User: How can a nanobody grip a site where exposed hydrophobic side chains lie among lysines, next to a strand whose backbone offers hydrogen bonds? The target is an archaeal DUF4911 domain-containing protein.

Target sequence: MKVQIVCQDKHEAVKLASLIFIKDGMETFIRSVVNVYGNELVISLKDKSVHSIVLKDTAQVEAFTDFIQSVVEGESRITDTKAAGDTVEITKD

Starting nanobody: QVQLVESGGGMVQPGGSLRLSCAASGFTGRIYWMSWVRRAPGKGPEWVSVIWEDDSDISYADSVEGRFTISRDNAKNTLYLQMNSLKPEDTALYYCAREDEDDGEENIYWGQGTQVTVSS

Folding the sequences together gives this model.
């Protein structure tokens, strides 16, 4: 299952891809999505750190939040991440 | 077979400096971007810096800006991270990451990491 997330620019895309960090099939460190405001995606990690990525619009924040829920709950794993321009493509099993 | 190999990590006292290297080999595509990402023990990933294919488009995390400098030597196919004014909070395993232009079937490539330890 795949989603494409359009970020505000290419720098935000690399930042998002870095937070999703997949090496050797490791589980994500994302604990929850904290949607604070508009087009800003706010992610809490398992170490309780908070990270903000500016996406194109609110629809991108909603799409990411819906997609990542099964991963956060341990029902799915992220298997692939690509960053192309301002867009991040994320794949889960 | 593509490979990214980081080196240059070590132990250093607060206020010290280190230079990390990331040697790329086996890549047939053009570099789109290269990046440094770090993970402290038991912590999530933290993006550090990115450099794009033209070397002039560079960005840093707020926590390292002014102290760290990303650079690349295209003749040697090597990415660098110059780290100055190191703090205990910079202690982490530092990974090199790369994505190629026109790499439609491939994803972001990662190295194995190099350890940086900053302690008194």
């Amino acid at each position: 299952m795949k989603v494409q997330i359009v970020c505000q620019d290419k720098h935000e895309a690399v930042k998002l891809a870095s937070l999703i960090f997949i090496k050797d099939g490791m589980e994500t460190f994302i604990r929850s999505v904290v949607n604070v405001y508009g087009n800003e995606l706010v992610i809490s990690l398992k170490d309780k750190s908070v990270h903000s990525i500016v996406l194109k619009d609110t629809a991108q924040v909603e799409a990411f939040t819906d997609f990542i829920q099964s991963v956060v709950e341990g029902e799915s794993r992220i298997t692939d991440t690509k960053a192309a321009g301002d867009t991040v493509e994320i794949t889960k099993d | 077979q593509v490979q990214l190999v980081e080196s240059g990590g070590g132990m250093v006292q607060p206020g010290g400096s280190l230079r990390l290297s990331c040697a790329a080999s086996g890549f047939t595509g053009r570099i789109y971007w290269m990046s440094w990402v770090r993970r402290a023990p038991g912590k999530g990933p933290e993006w550090v810096s990115v450099i794009w294919e033209d070397d002039s488009d560079i960005s840093y995390a707020d926590s390292v800006e002014g102290r760290f400098t990303i650079s690349r030597d295209n003749a040697k196919n090597t990415l660098y991270l110059q780290m100055n004014s190191l703090k205990p909070e910079d202690t982490a395993l530092y990974y090199c990451a790369r994505e190629d232009e026109d790499d439609g079937e491939e994803n972001i490539y990662w190295g194995q990491g190099t350890q940086v330890t900053v302690s008194s």

Model: It has to cover the nonpolar patches while giving nearby polar groups partners. Every binding outcome here is computed from predicted structures; nothing is measured. Numbering is sequential along each chain, not by an antibody scheme.

At the start, binder W33, V50 and W52 gather around V14 on a target helix, and binder D57 forms a salt bridge with target K10. In CDR3, E99 hydrogen-bonds to the backbone of target A83, while the nanobody's framework surrounds target F21.

User: What does W33Y/E99W do to the binder?

Model: It is predicted to be harmful. The pair shrinks the CDR1 ring against target V14 and removes the carboxylate at target A83. The variant has no reliable placement, so its new contacts are unknown.

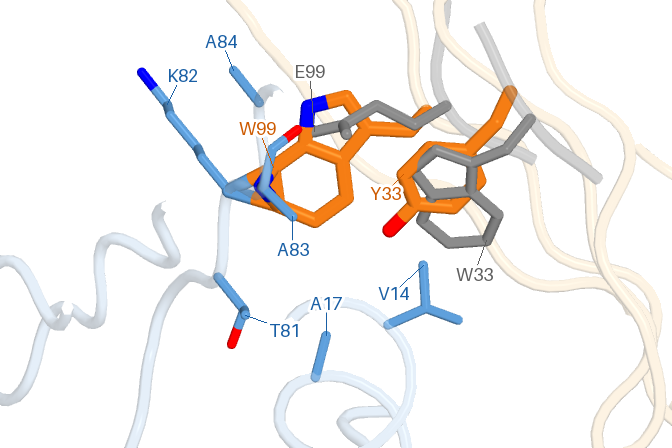
W33Y/E99W near target V14 and A83, with old side chains gray, new ones orange and target residues blue. Each close-up shows one of several predicted models, with close polar atoms joined by dashes; only those that persist from model to model count as bonds in the text.

User: Back on the starting design, what about S35I/W52E/S59A?

Model: The modelled interaction gets much weaker. In CDR2, W52 spans target K10, H11 and V14, and S59 rests on that histidine; binder S35 only grazes the valine. Losing the broad ring may matter, but no clear binding mode emerges to show it.

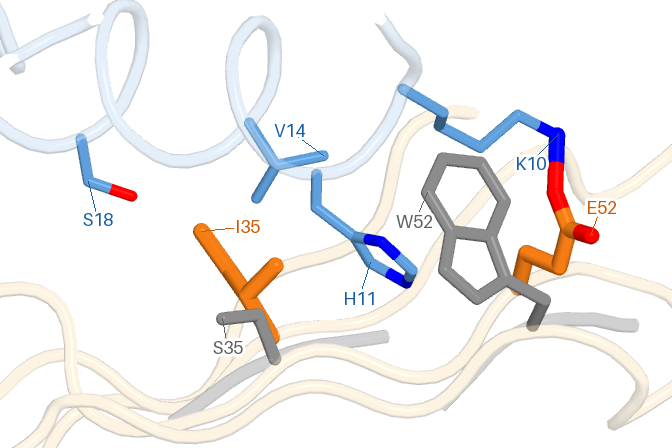
W52E and S35I beside target K10, H11, V14 and S18.

User: And Y32E/V50N/D57W?

Model: This variant is predicted to be harmful. It gives up a ring against target A84 and G85, puts a polar amide by target V14, and removes the charge paired with target K10. With its placement uncertain, any of these could be responsible.

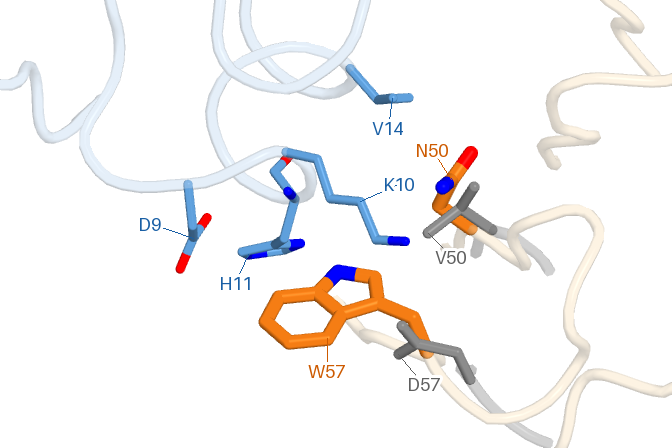
D57W and V50N near target K10, H11 and V14.

User: How does V50M/W52H/S59L fare?

Model: The modelled interaction gets weaker. All three CDR2 positions face the target helix around H11 and V14. A smaller ring between bulkier neighbors may fit it poorly, though the new geometry is unresolved.

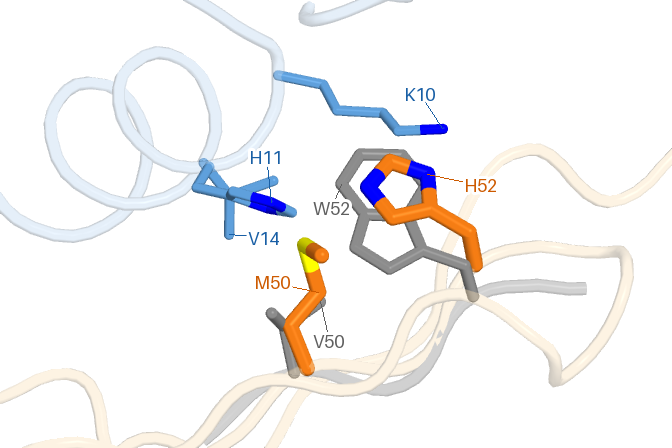
W52H and V50M against target K10, H11 and V14.

User: What about two leucines, W33L/E99L?

Model: They are predicted to be harmful. Leucine offers neither tryptophan's flat face for target V14 nor glutamate's hydrogen bond to target A83. Hydrophobicity alone seems insufficient, although where the leucines settle is unclear.

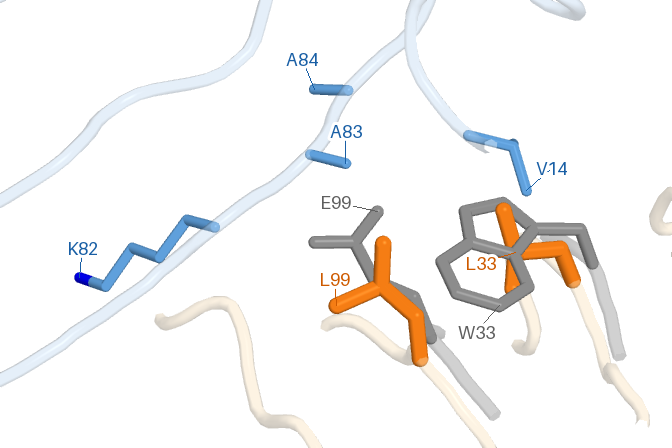
W33L/E99L near target V14 and A83.

User: What happens with G104P/I108V in CDR3?

Model: The modelled interaction weakens. Binder G104 only brushes target K82, and binder I108 skims target A17, T81 and A83. Proline might restrict the loop, but these faint contacts do not explain the result, and the variant has no dependable pose.

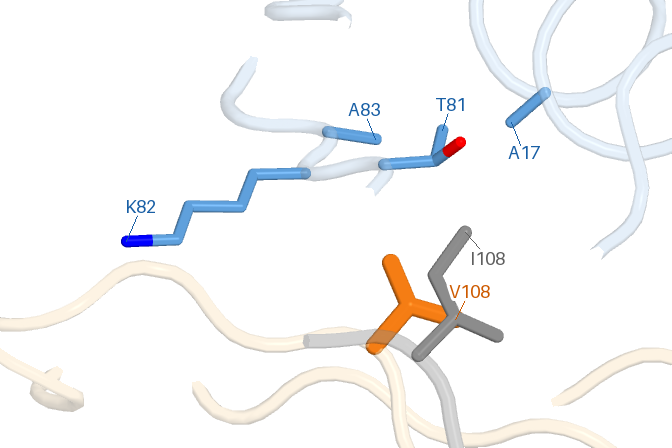
I108V beside target A17, T81, K82 and A83.

User: And W33V/E105W?

Model: That is predicted to be very harmful. Valine has much less surface to offer target V14, and tryptophan replaces an acid at the fringe of target K82. Lost packing or lost charge attraction is plausible, but the complex is too uncertain to tell.

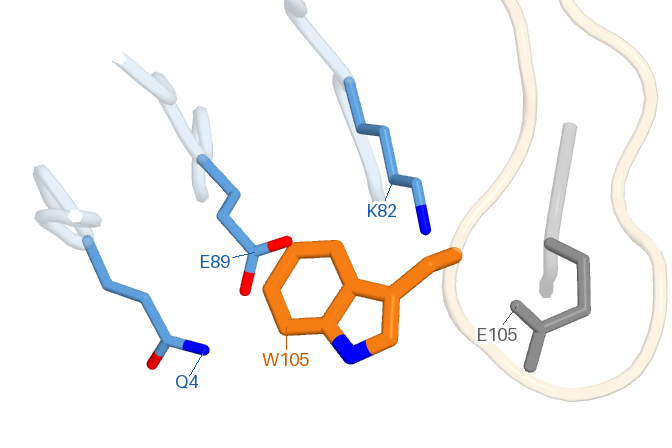
E105W near target Q4, K82 and E89, with the variant laid onto the earlier design's pose.

User: What does E106D/N107M do?

Model: It makes the modelled interaction weaker. One substitution shortens an acid and the other trades an amide for a nonpolar chain. Both original residues hardly reach target K82, and no trustworthy new contacts explain the loss.

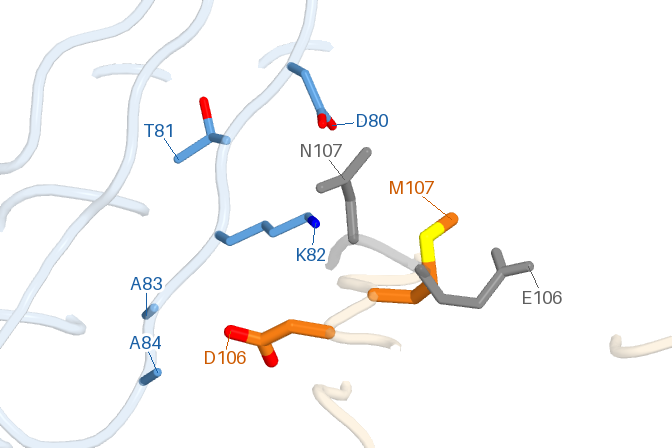
E106D/N107M near target K82 and A84, with the variant overlaid on the earlier design's pose.

User: How about E99H/I108V?

Model: It is predicted to be harmful, so the start remains the best design so far. Histidine may not reproduce glutamate's bond to the target A83 backbone, and valine trims a marginal contact nearby. The variant cannot be placed with confidence.

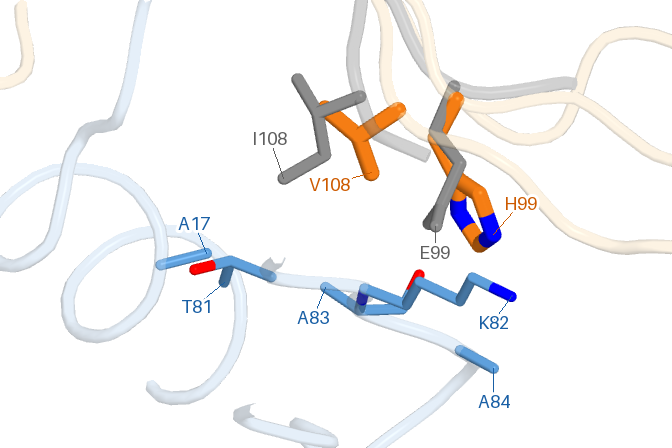
E99H/I108V along target T81 to A84.

User: And W52F/D103G/E106R?

Model: The modelled interaction gets much stronger, and this becomes the best design so far. Binder F52 still covers target K10, H11 and V14. Tryptophan's hydrogen bond to that histidine is gone, but binder S59 now supplies one. Binder R106 lies against target A84, and framework V37 gains contact with target F21.

Binder position 103 has no steady contact before or after, so any effect of glycine is probably indirect. The three contributions cannot be separated.

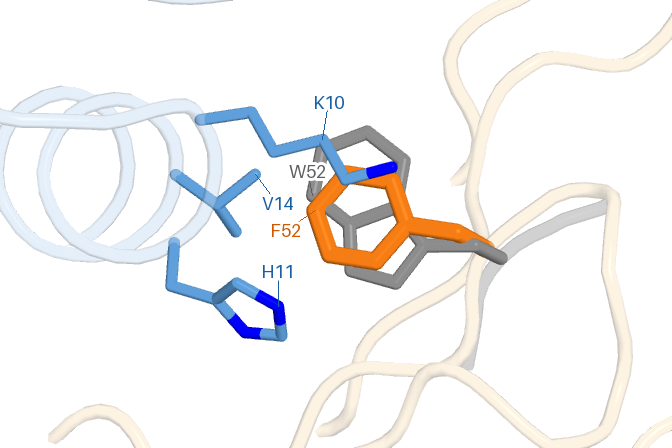
W52F against target K10, H11 and V14.

User: Building on that design, what does S35E/D57F/R106I do?

Model: It is predicted to be strongly harmful. Binder F57 touches target H11 but loses aspartate's hydrogen bond there and its salt bridge to target K10. Binder I106 lets go of target A84, and framework contacts with target F21 and S18 thin out.

Binder E35 does gain a hydrogen bond to target S18, and binder D54 and D55 pair with target K10, but these apparently fail to compensate.

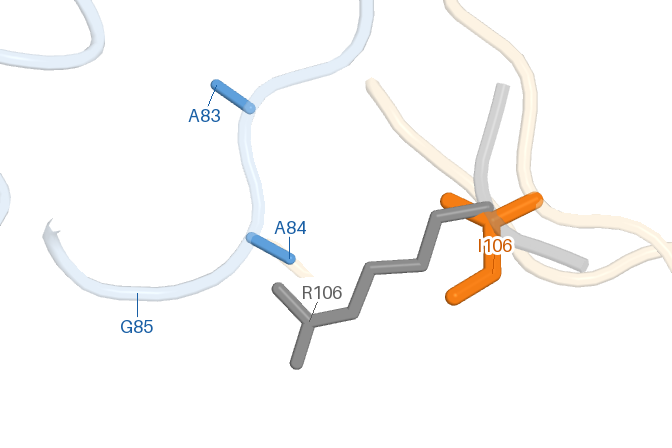
R106I beside target A83, A84 and G85.

User: What about F52W/E99V?

Model: The modelled interaction gets weaker. Tryptophan covers the same helix residues as phenylalanine, while valine scarcely reaches target A83 and loses the backbone hydrogen bond. Binder Y32 regains target G85, but framework V37 and W47 lose target F21 and S18, respectively. Either substitution could contribute.

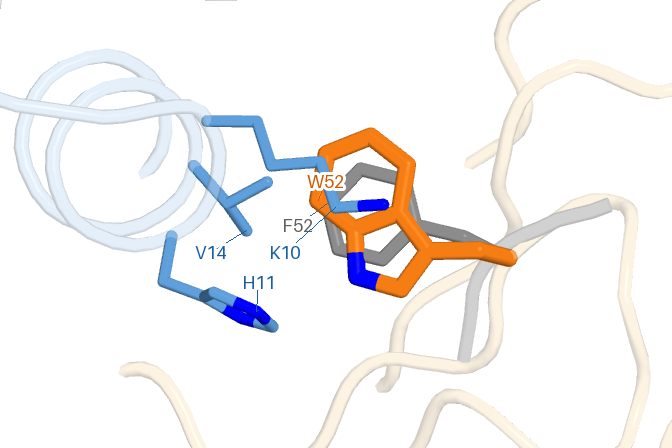
F52W beside target K10, H11 and V14.

User: And W33F/F52Q/E99Y?

Model: This is predicted to be very harmful. Of the two binder rings on target V14, one shrinks and the other gives way to an amide, while the acid at target A83 becomes a bulky phenol. Both patches may suffer, though no reliable arrangement is predicted.

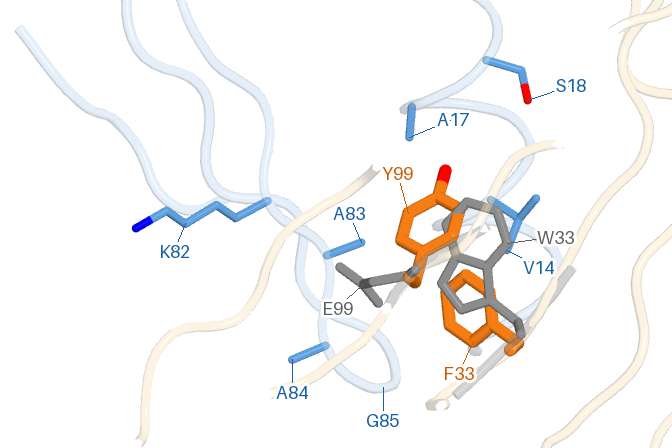
E99Y and W33F near target V14 and A83.

User: How does F52W/E99A/G103D turn out?

Model: The modelled interaction becomes far weaker. Binder W52 recovers its hydrogen bond to target H11, but alanine loses hold of target A83, and binder D103 has no steady partner. Framework V37 also leaves target F21. Binder R106 and I108 pick up contacts with target A83 and T81, apparently too little to offset the losses.

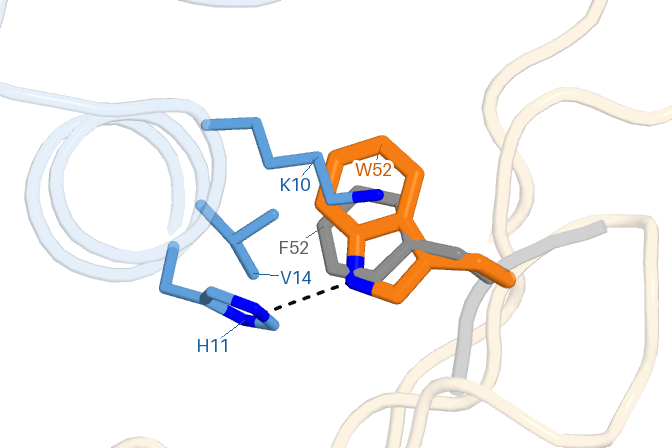
F52W facing target K10, H11 and V14.

User: What does R106E/I108Q do?

Model: It is predicted to be harmful. Binder Q108 exchanges packing against target K82 for hydrogen bonds to target T81, and binder E106 loses arginine's contact with target A84. Meanwhile, framework V37, R39 and P45 come off target F21, and contacts with target I22 appear. The new hydrogen bonds may come at the cost of covering that phenylalanine.

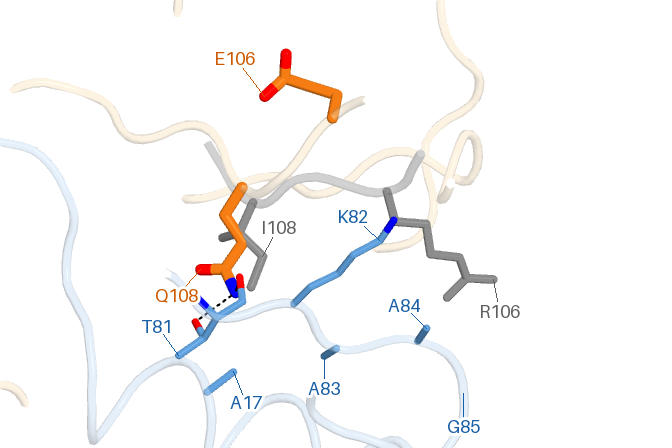
R106E/I108Q along target T81 to G85.

User: And V50M/E99W/R106V?

Model: The modelled interaction gets much weaker. Larger side chains replace those meeting target V14 and A83, and a short one replaces the arginine at target A84. Crowding and a lost hydrogen bond are possible causes, but the variant's position is uncertain.

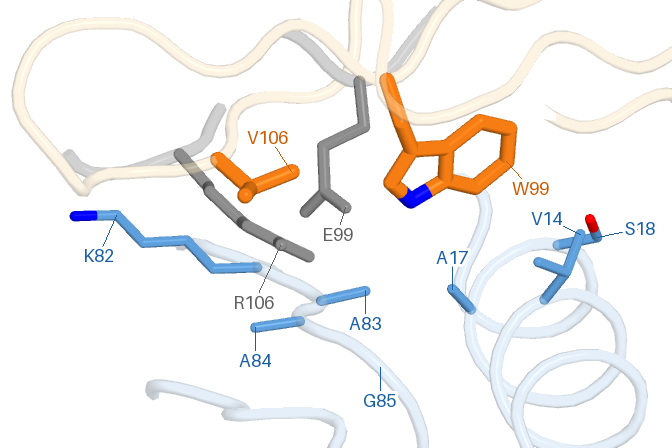
E99W and R106V near target K82, A83 and A84.

User: What about F52N/E99L/N107D?

Model: It is predicted to be highly harmful. It removes both the ring on the target helix and the hydrogen bond to target A83, while adding an acid near target K82. No convincing pose shows what replaces those contacts.

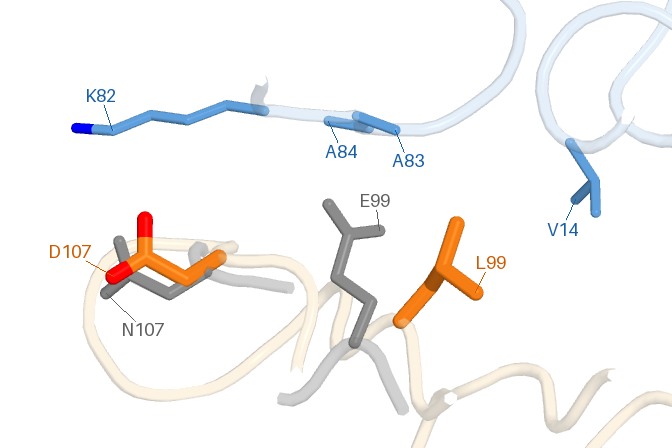
E99L and N107D beside target K82 and A83.

User: How does Y32L/R106E fare?

Model: It is predicted to be helpful and becomes the best design so far. Binder Y32 has no steady contact in the parent design, whereas leucine grazes target A83. Binder E106 only brushes target K82 and A84, giving up arginine's firmer contact.

These light contacts do not explain the gain. Glutamate may suit the nearby lysine, but R106E also appears in a variant predicted to be harmful, so it cannot take the credit alone.

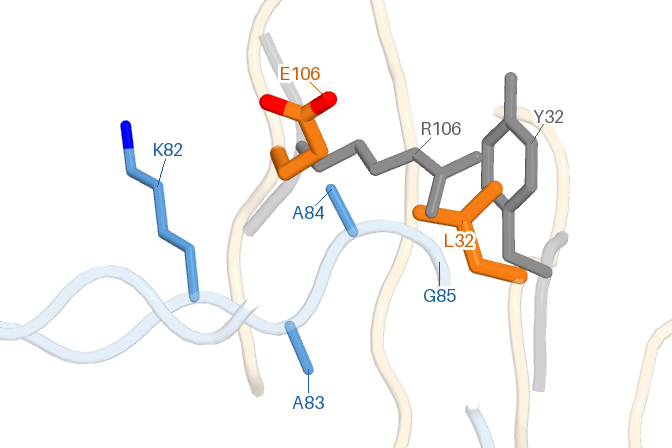
Y32L/R106E near target K82, A83 and A84.

User: Which design is best overall?

Model: The one carrying Y32L/W52F/D103G, with position 106 back at its original glutamate. Its modelled interaction is much stronger than the start's, and the predicted interface is moderately confident.

Final sequence: QVQLVESGGGMVQPGGSLRLSCAASGFTGRILWMSWVRRAPGKGPEWVSVIFEDDSDISYADSVEGRFTISRDNAKNTLYLQMNSLKPEDTALYYCAREDEDGGEENIYWGQGTQVTVSS

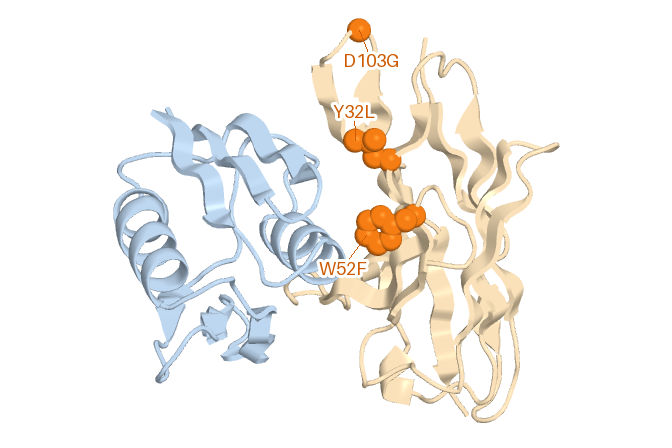
The final complex, with the target pale blue, the binder pale orange and side chains that differ from the start as orange spheres.

User: So what does this target want from a binder?

Model: At the target helix, the predictions favor nonpolar cover for V14 from binder W33, a compact V50 and an aromatic residue at 52, phenylalanine in the best design. Beside them, they favor an acid at 57 for target K10 and a small hydroxyl at 59 for target H11.

At the target strand, they favor binder E99 bonded to the backbone of target A83. Every variant replacing it fares worse, though always alongside other substitutions. Framework V37, R39, P45, Y95 and W110 enclose target F21, with no alternatives tested. Binder positions 32, 103 and 106 appear to leave some room for change.

The predictions argue against shrinking binder W33, putting small polar residues at 52, replacing the acids at 57 and 99 with hydrophobic groups, or gaining peripheral hydrogen bonds while uncovering target F21.